Scientist: What is the target, and where on it does the binder sit?

Colleague: It is a PhoH-like protein from Enterobacteriaceae, and the sequence used may be just one domain of it. The site combines two helical stretches, S65 to D69 and P82 to Q97, with nearby loop residues such as A71, M73, Q78 and E81. It carries a good deal of negative charge, from D69, E81, E83 and E91, beside the positive K90 and greasy spots such as L87 and M73. Every structure and every change in binding discussed here is a prediction, not a measurement.

Scientist: These are the two sequences to start from, the second being a 65-residue minibinder.

Target: MNIDTREITLEPADNARLLSLCGPFDDNIKQLERRLGIEINRRDNHFKLTGRPICVTAAADILRSLYVDTAPMRGQIQDIEPEQIHLAIKEARVLEQSGGERAGVRQSGQYQKPNAA

Starting binder: SREERRDRMLAYVREIVRESGGEDLEIAARYLRSLVRRGYVTTPAQLRNARELLRGAEARIRAAQ

The predicted pose of the binder on its target:
């Protein structure tokens, strides 16, 4: 099994920003788990990410980036919209495919991988 | 920085508007509509960029109907 566990802490700790990051009913976290095939366990501002190393790295980068986006503008904590998460995941997958060098290896599940561009 | 990430996402969305269709194009259009509606979250240059991309995305969506 090629499974990695990564722990990250999002600083500064801010409950309102963490709620915005996680979304209602943790829907943003669930979307990351489903789309990347990983498990995310959160306690306050500490996140434990479990899954394939590439997916765990992508999720950690996405969480760090989106947390910065929650910072207040004009005194208002910024919400994270589903489209932002969807596009962040797709961007991460494109970078993985482009940076991977090897293209064209089909995996179970039929993914498109025109590498070496 | 938040501004730099938004620039990178707008560049990625530009690629979607140019080359993708279907669901990806619709999601890109929704993202762009949100940025234009919340103009206070963008720089003026980013807002102009988002408006231009949105016009392109909506034209492509309309043409596909």
């Amino acid at each position: 099994m090629n499974i990695d566990t990564r722990e990250i802490t999002l600083e500064p700790a801010d409950n309102a920003r963490l709620l915005s990051l996680c979304g209602p009913f943790d829907d943003n976290i669930k979307q990351l788990e489903r789309r990347l095939g990983i498990e995310i366990n959160r306690r306050d501002n500490h996140f434990k990410l479990t899954g394939r190393p590439i997916c765990v790295t992508a999720a950690a980068d996405i969480l760090r980036s989106l947390y910065v986006d929650t910072a207040p503008m004009r005194g208002q904590i910024q919400d994270i919209e589903p489209e932002q998460i969807h596009l962040a995941i797709k961007e991460a997958r494109v970078l993985e495919q482009s940076g991977g060098e090897r293209a064209g290896v089909r995996q179970s599940g039929q993914y498109q991988k025109p590498n070496a561009a | 920085s938040r501004e730099e990430r938004r620039d990178r996402m707008l560049a990625y969305v530009r690629e979607i508007v140019r080359e993708s269709g279907g669901e990806d194009l619709e999601i890109a259009a929704r993202y762009l509509r949100s940025l234009v509606r919340r103009g206070y979250v963008t720089t003026p240059a980013q807002l102009r960029n988002a408006r231009e991309l949105l016009r392109g995305a909506e034209a492509r969506i309309r043409a596909a109907q």

Scientist: The first design pairs two substitutions in the binder, S34Y and Y40F. What do the old residues do?

Colleague: S34, on the binder's helix 2, hydrogen-bonds to the target's E81, and Y40, in a loop, rests against the target's R74. With both changed, the design is predicted to bind far worse, so the starting binder remains the best design so far. The model no longer places either new side chain reliably. Tyrosine is much bulkier than serine and may not fit beside E81, but this pair can't show which substitution does the harm.

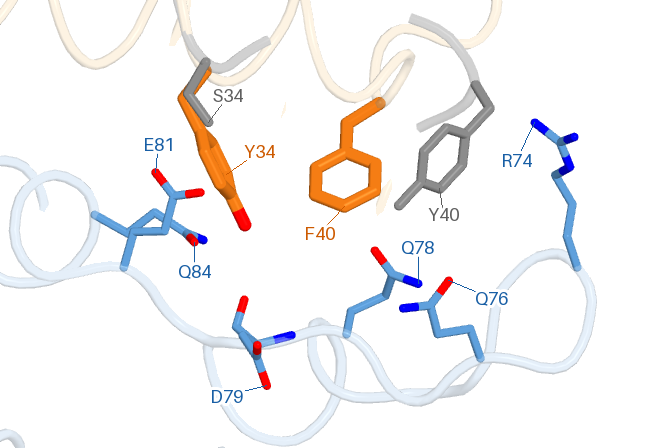
Close-up of S34Y and Y40F laid onto the earlier design's pose, with old side chains gray, new ones orange, and the target's R74, Q76, Q78, D79, E81 and Q84 blue. Only one of the repeated predictions is pictured each time, with dashes for its possible hydrogen bonds; the text follows the consensus of the predictions, so the two can differ.

Scientist: Next, R5F with R8S, both on the binder's helix 1. What is at stake there?

Colleague: R5 does a lot: its side chain hydrogen-bonds to the backbone of the target's S65, lies against S65 and V68, and forms a salt bridge with D69. R8 only grazes E91. The modelled interaction gets far weaker, and the pair is dropped. No trustworthy placement emerges for F5 or S8. Phenylalanine has no charge to offer D69, which may be much of the problem, though the two substitutions are not separated.

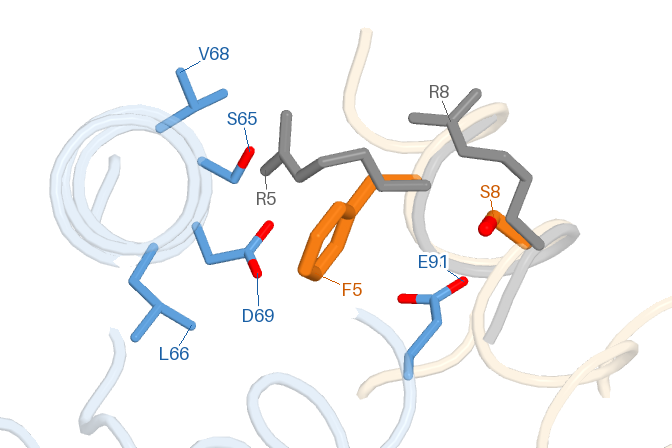
Close-up of R5F and R8S laid onto the earlier design's pose, with the target's S65, L66, V68, D69 and E91.

Scientist: What about R8N together with S34Y? R8 has that slight contact with the target's E91, and S34 has its hydrogen bond to E81.

Colleague: This design, too, is predicted to bind far worse, and the starting binder is still the one to build on. The model can't settle on a position for N8 or Y34. Tyrosine's bulk at position 34 is again a plausible cause, but R8N also removes a positive charge near E91, so the blame stays shared.

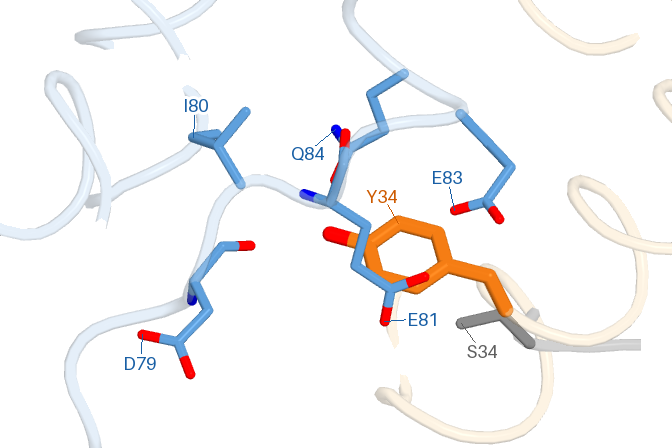
Close-up of S34Y, from the design that also carries R8N, laid onto the earlier design's pose, with the target's D79, I80, E81, E83 and Q84.

Scientist: Now a single substitution, R2K, near the start of helix 1. It keeps the positive charge. What does R2 touch?

Colleague: Its side chain hydrogen-bonds to the backbone of the target's V68 and A71 and packs against D69, A71 and M73. Swapping in lysine makes the modelled interaction far weaker, so R2 stays. K2 has no dependable placement. Charge alone seems not to be enough: arginine can make several hydrogen bonds at once, and lysine's single amine probably can't replace them all.

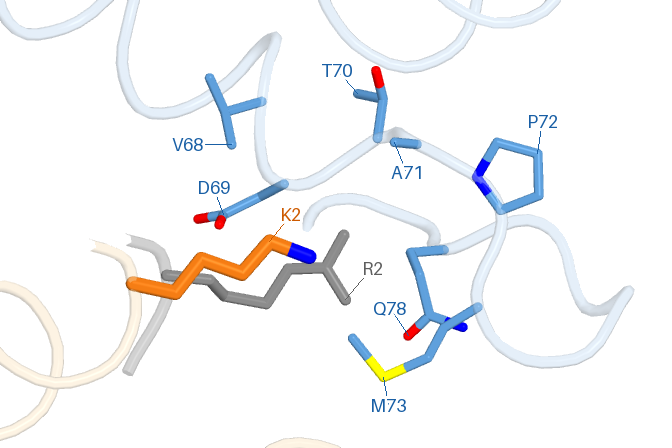
Close-up of R2K with the target's V68, D69, T70, A71, P72, M73 and Q78.

Scientist: And S34Y by itself, with the rest of the starting binder unchanged?

Colleague: That isolates the loss of the serine and its hydrogen bond to the target's E81. The design is predicted to bind far worse, and S34 is kept. Y34 gets no reliable position. Since nothing else changes, this substitution is enough to cause a large loss, and the likeliest reason is size: a small polar side chain suits this spot, and a large aromatic one does not.

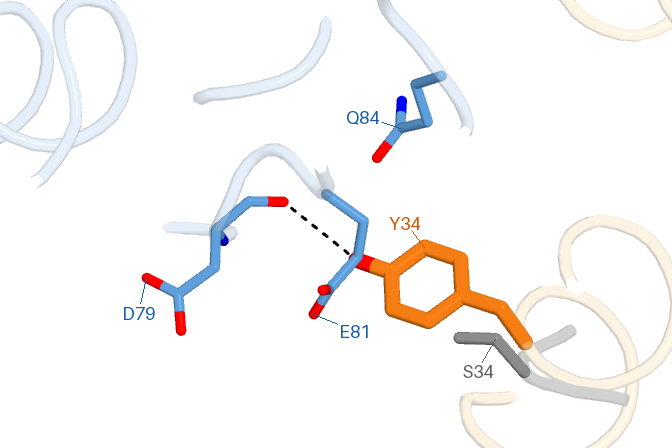
Close-up of S34Y with the target's D79, E81 and Q84.

Scientist: V41H is in the loop after helix 2. What does the valine do?

Colleague: V41 packs against the target's M73, one greasy side chain against another. With histidine there, the modelled interaction gets far weaker, and the best design so far doesn't change. The contacts H41 would make can't be read with confidence. Histidine is more polar than valine, so it may be a poorer partner for methionine.

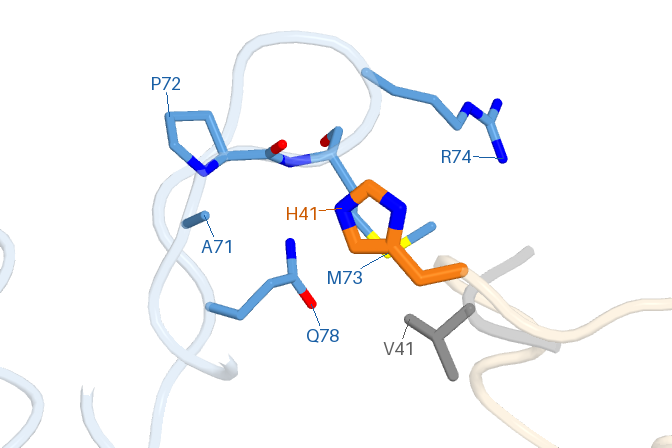
Close-up of V41H laid onto the earlier design's pose, with the target's A71, P72, M73, R74 and Q78.

Scientist: Then R38S, on helix 2. What does R38 contribute?

Colleague: A salt bridge with the target's E81. Without it the design is predicted to bind worse, a plain loss rather than a drastic one, and R38 is retained. S38 has no lasting contact with the target. Elsewhere, R2 loses its packing on M73, Y12 its packing on V94, and S34 its hydrogen bond to E81. The simplest reading is that serine is too short and has no charge to pair with E81.

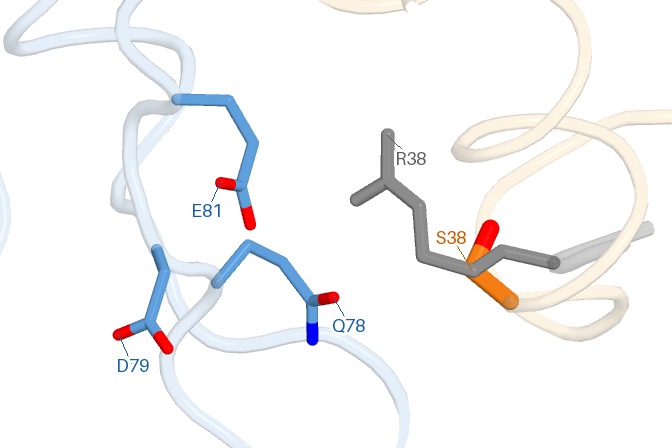
Close-up of R38S with the target's Q78, D79 and E81.

Scientist: I27M, also on helix 2, trades one greasy residue for another. What does I27 touch?

Colleague: It packs on the target's E83, H86 and L87. With methionine, the design is predicted to bind far better, and I27M is carried forward into the best design so far. M27 still packs on E83 and H86 but no longer on L87. Nearby, E23 now packs on H86 and D24 hydrogen-bonds to it, while R30 and R38 lose their salt bridges with E83 and E81. That mixed tally doesn't explain so large a gain. Methionine's longer, more flexible side chain may simply fit better here.

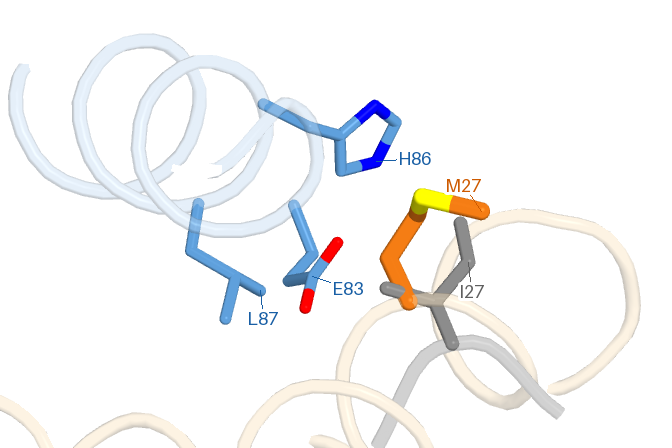
Close-up of I27M with the target's E83, H86 and L87.

Scientist: Building on that, Y12V on helix 1 comes together with S20Y in the loop between the helices. What are the old residues doing?

Colleague: Y12 packs on the target's K90 and E91, and S20 has no steady contact. The modelled interaction gets stronger, a plain gain, and both substitutions are kept. V12 still packs on E91, and Y20 now covers K90. R5 gains a salt bridge with E91, R30 regains its own with E83, and D24 packs on K90, while V41 leaves M73. Perhaps the new tyrosine takes over the aromatic contact with K90 that Y12 gives up, but the pair can't be divided into separate credits.

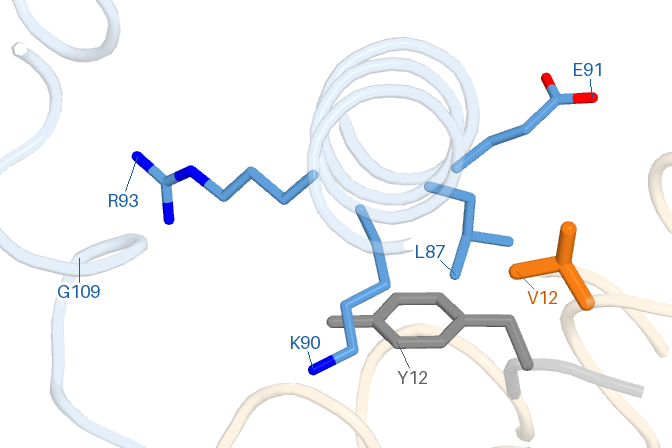
Close-up of Y12V, from the design that also carries S20Y, with the target's L87, K90, E91, R93 and G109.

Scientist: Y31K puts a positive charge on helix 2. What does Y31 hold?

Colleague: It packs on the target's Q84 and L87. The lysine design is predicted to bind far worse, so Y31 stays. K31 can't be placed with any assurance. Despite the acidic residues nearby, lysine is probably a poor replacement for a broad aromatic ring against L87.

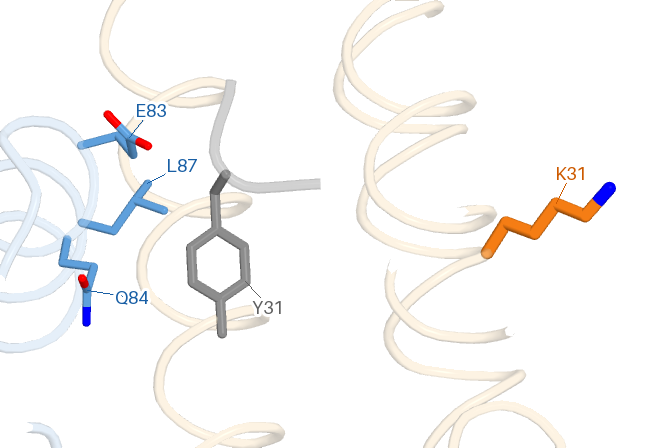
Close-up of Y31K laid onto the earlier design's pose, with the target's E83, Q84 and L87.

Scientist: R5E reverses the charge at position 5. What does R5 reach in the best design so far?

Colleague: Its side chain hydrogen-bonds to the backbone of the target's S65, packs on S65, V68 and D69, and forms salt bridges with both D69 and E91. Glutamate makes the modelled interaction far weaker, and the substitution is rejected. The pose of E5 is too uncertain to interpret. The likely reason is charge: a negative side chain would face two negative ones.

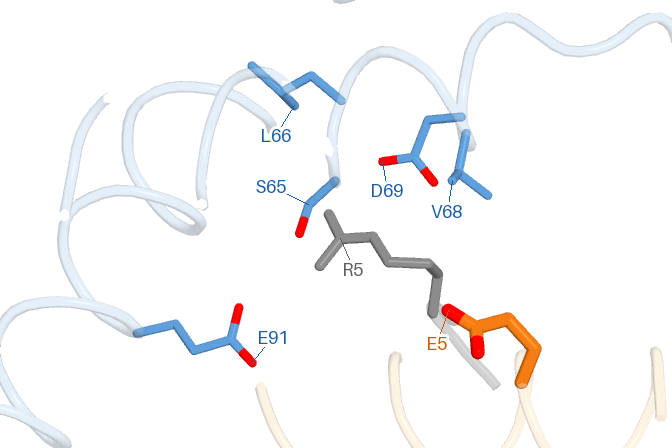
Close-up of R5E laid onto the earlier design's pose, with the target's S65, L66, V68, D69 and E91.

Scientist: Does the picture change when R5E is joined by R37N on helix 2?

Colleague: R37 makes only marginal contact with the target's E81, so most of what is removed is again R5's network around S65, D69 and E91. This design is also predicted to bind far worse and is set aside. Neither new residue has a credible position. R5E is already very costly alone, so this pair says little about R37N.

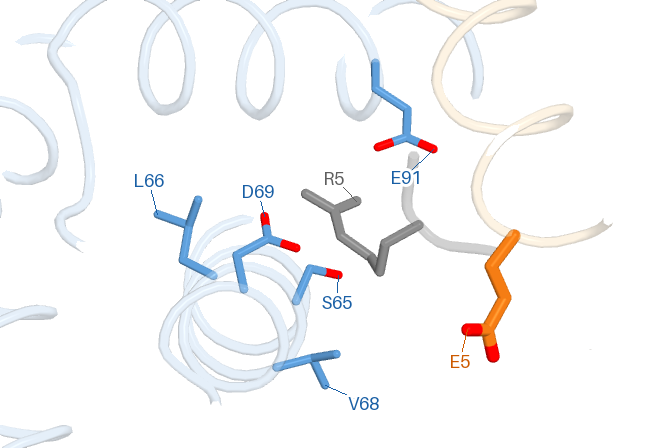
Close-up of R5E, from the design that also carries R37N, laid onto the earlier design's pose, with the target's S65, L66, V68, D69 and E91.

Scientist: Next, Y31L with R38S. What does R38 do by this point?

Colleague: More than at the start. Its side chain hydrogen-bonds to the target's Q78 and to the backbone of D79, and it packs on E81 and forms a salt bridge with it. Y31 still packs on Q84 and L87. Replacing both makes the modelled interaction far weaker, so both originals remain. The model gives no firm position for L31 or S38. Losing the arginine's charge probably hurts, while leucine's own share is unknown.

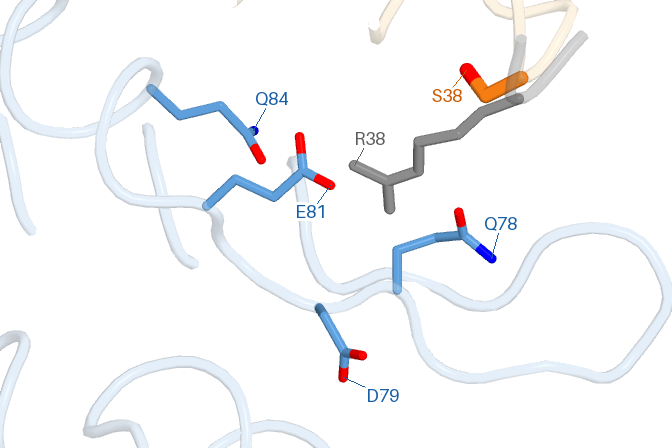
Close-up of R38S, from the design that also carries Y31L, laid onto the earlier design's pose, with the target's Q78, D79, E81 and Q84.

Scientist: V12K would set a positive charge near the target's E91, which V12 packs on. How does that fare?

Colleague: It is predicted to bind far worse, and V12 keeps its place. No contacts can be assigned to K12 with confidence. An opposite charge near E91 might look attractive, but the target's K90 is close by too, and repulsion from it may offset any benefit.

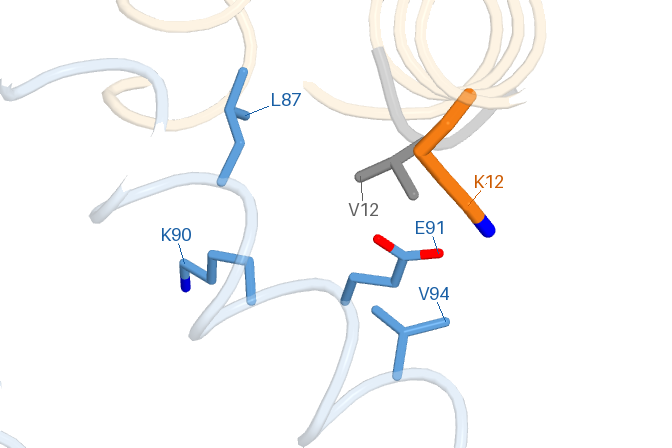
Close-up of V12K with the target's L87, K90, E91 and V94.

Scientist: E19M and R38A come as a pair. E19, at the end of helix 1, lightly touches the target's P114 and N115, and R38 has the contacts with Q78, D79 and E81.

Colleague: The modelled interaction gets far weaker, and neither substitution is adopted. M19 and A38 both lack steady contact with the target. Y31 also loses its packing on Q84, S34 its hydrogen bond to E81, and Y40 its hydrogen bond to Q78. Alanine can't supply R38's charge or hydrogen bonds, a probable cause, though E19M may add to the loss.

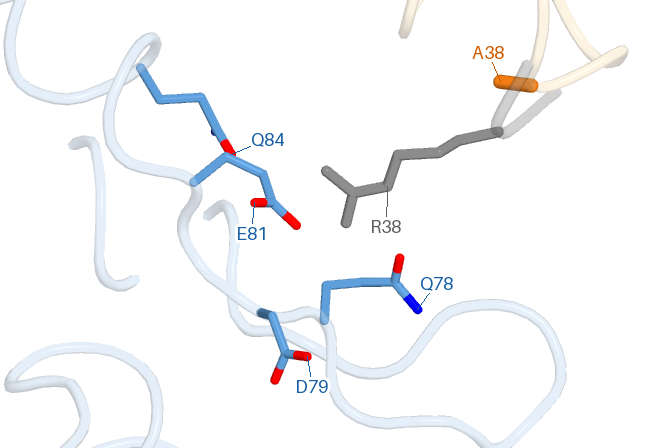
Close-up of R38A, from the design that also carries E19M, with the target's Q78, D79, E81 and Q84.

Scientist: And R38K with Y40W, which keeps a positive charge at one position and an aromatic ring at the other?

Colleague: Y40 now packs on the target's M73 and Q78 and hydrogen-bonds to Q78, next to R38's contacts. The design is predicted to bind worse, though not drastically, and the best design so far stands. K38 only skims M73 and E81, W40 keeps M73 but loses Q78, and S34 drops its hydrogen bond to E81. Lysine probably can't match arginine's hydrogen bonding, but tryptophan may share the blame.

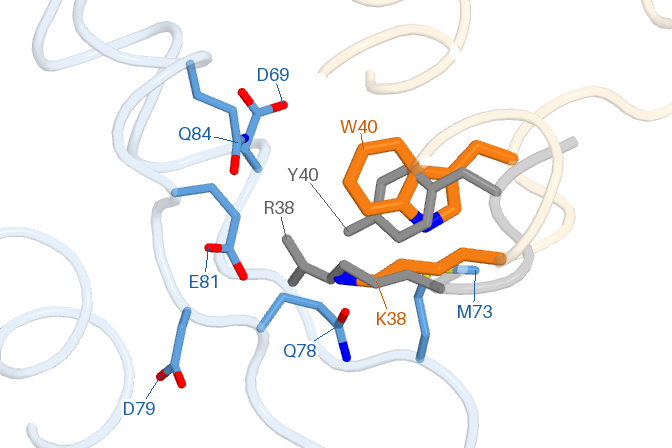
Close-up of R38K and Y40W with the target's D69, M73, Q78, D79, E81 and Q84.

Scientist: Which design ends up as the overall best?

Colleague: The one carrying I27M, Y12V and S20Y. It is predicted to bind far better than the starting binder, with a confidently modelled interface.

Final binder: SREERRDRMLAVVREIVREYGGEDLEMAARYLRSLVRRGYVTTPAQLRNARELLRGAEARIRAAQ

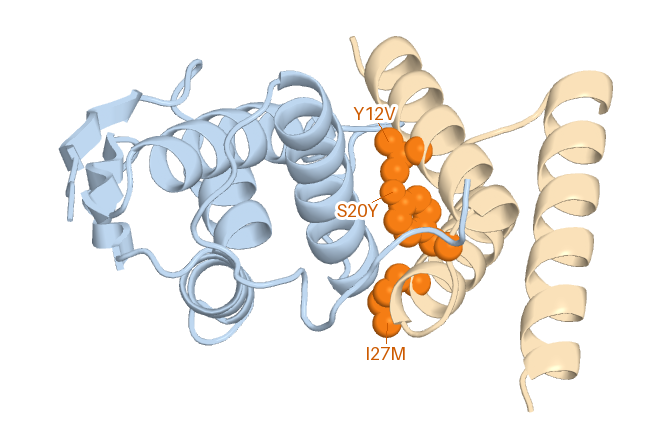
The whole final complex, with the target pale blue, the binder pale orange, and the side chains that differ from the start shown as orange spheres.

Scientist: So what does this target want from a binder?

Colleague: The predictions favor arginine at positions 2, 5 and 38, where it can pair with acidic residues or hydrogen-bond to the target's backbone. Lysine at 2 is far worse, and at 38 it does poorly in a pair with Y40W. Glutamate at 5 should be avoided. Position 34 favors small, polar serine over tyrosine.

The greasy and aromatic contacts matter as well. Methionine is clearly favored over isoleucine at 27, and tyrosine over lysine at 31. Position 12 accepts valine, at least alongside Y20, but not lysine. Valine is preferred to histidine at 41, even though its contact with M73 is absent from the final model. Tyrosine at 40 looks worth keeping, but its replacements are only tried in pairs, so that advice is tentative. The broader lesson is that a positive charge near an acidic patch is not enough: the side chain also needs the right shape and hydrogen bonding for its spot.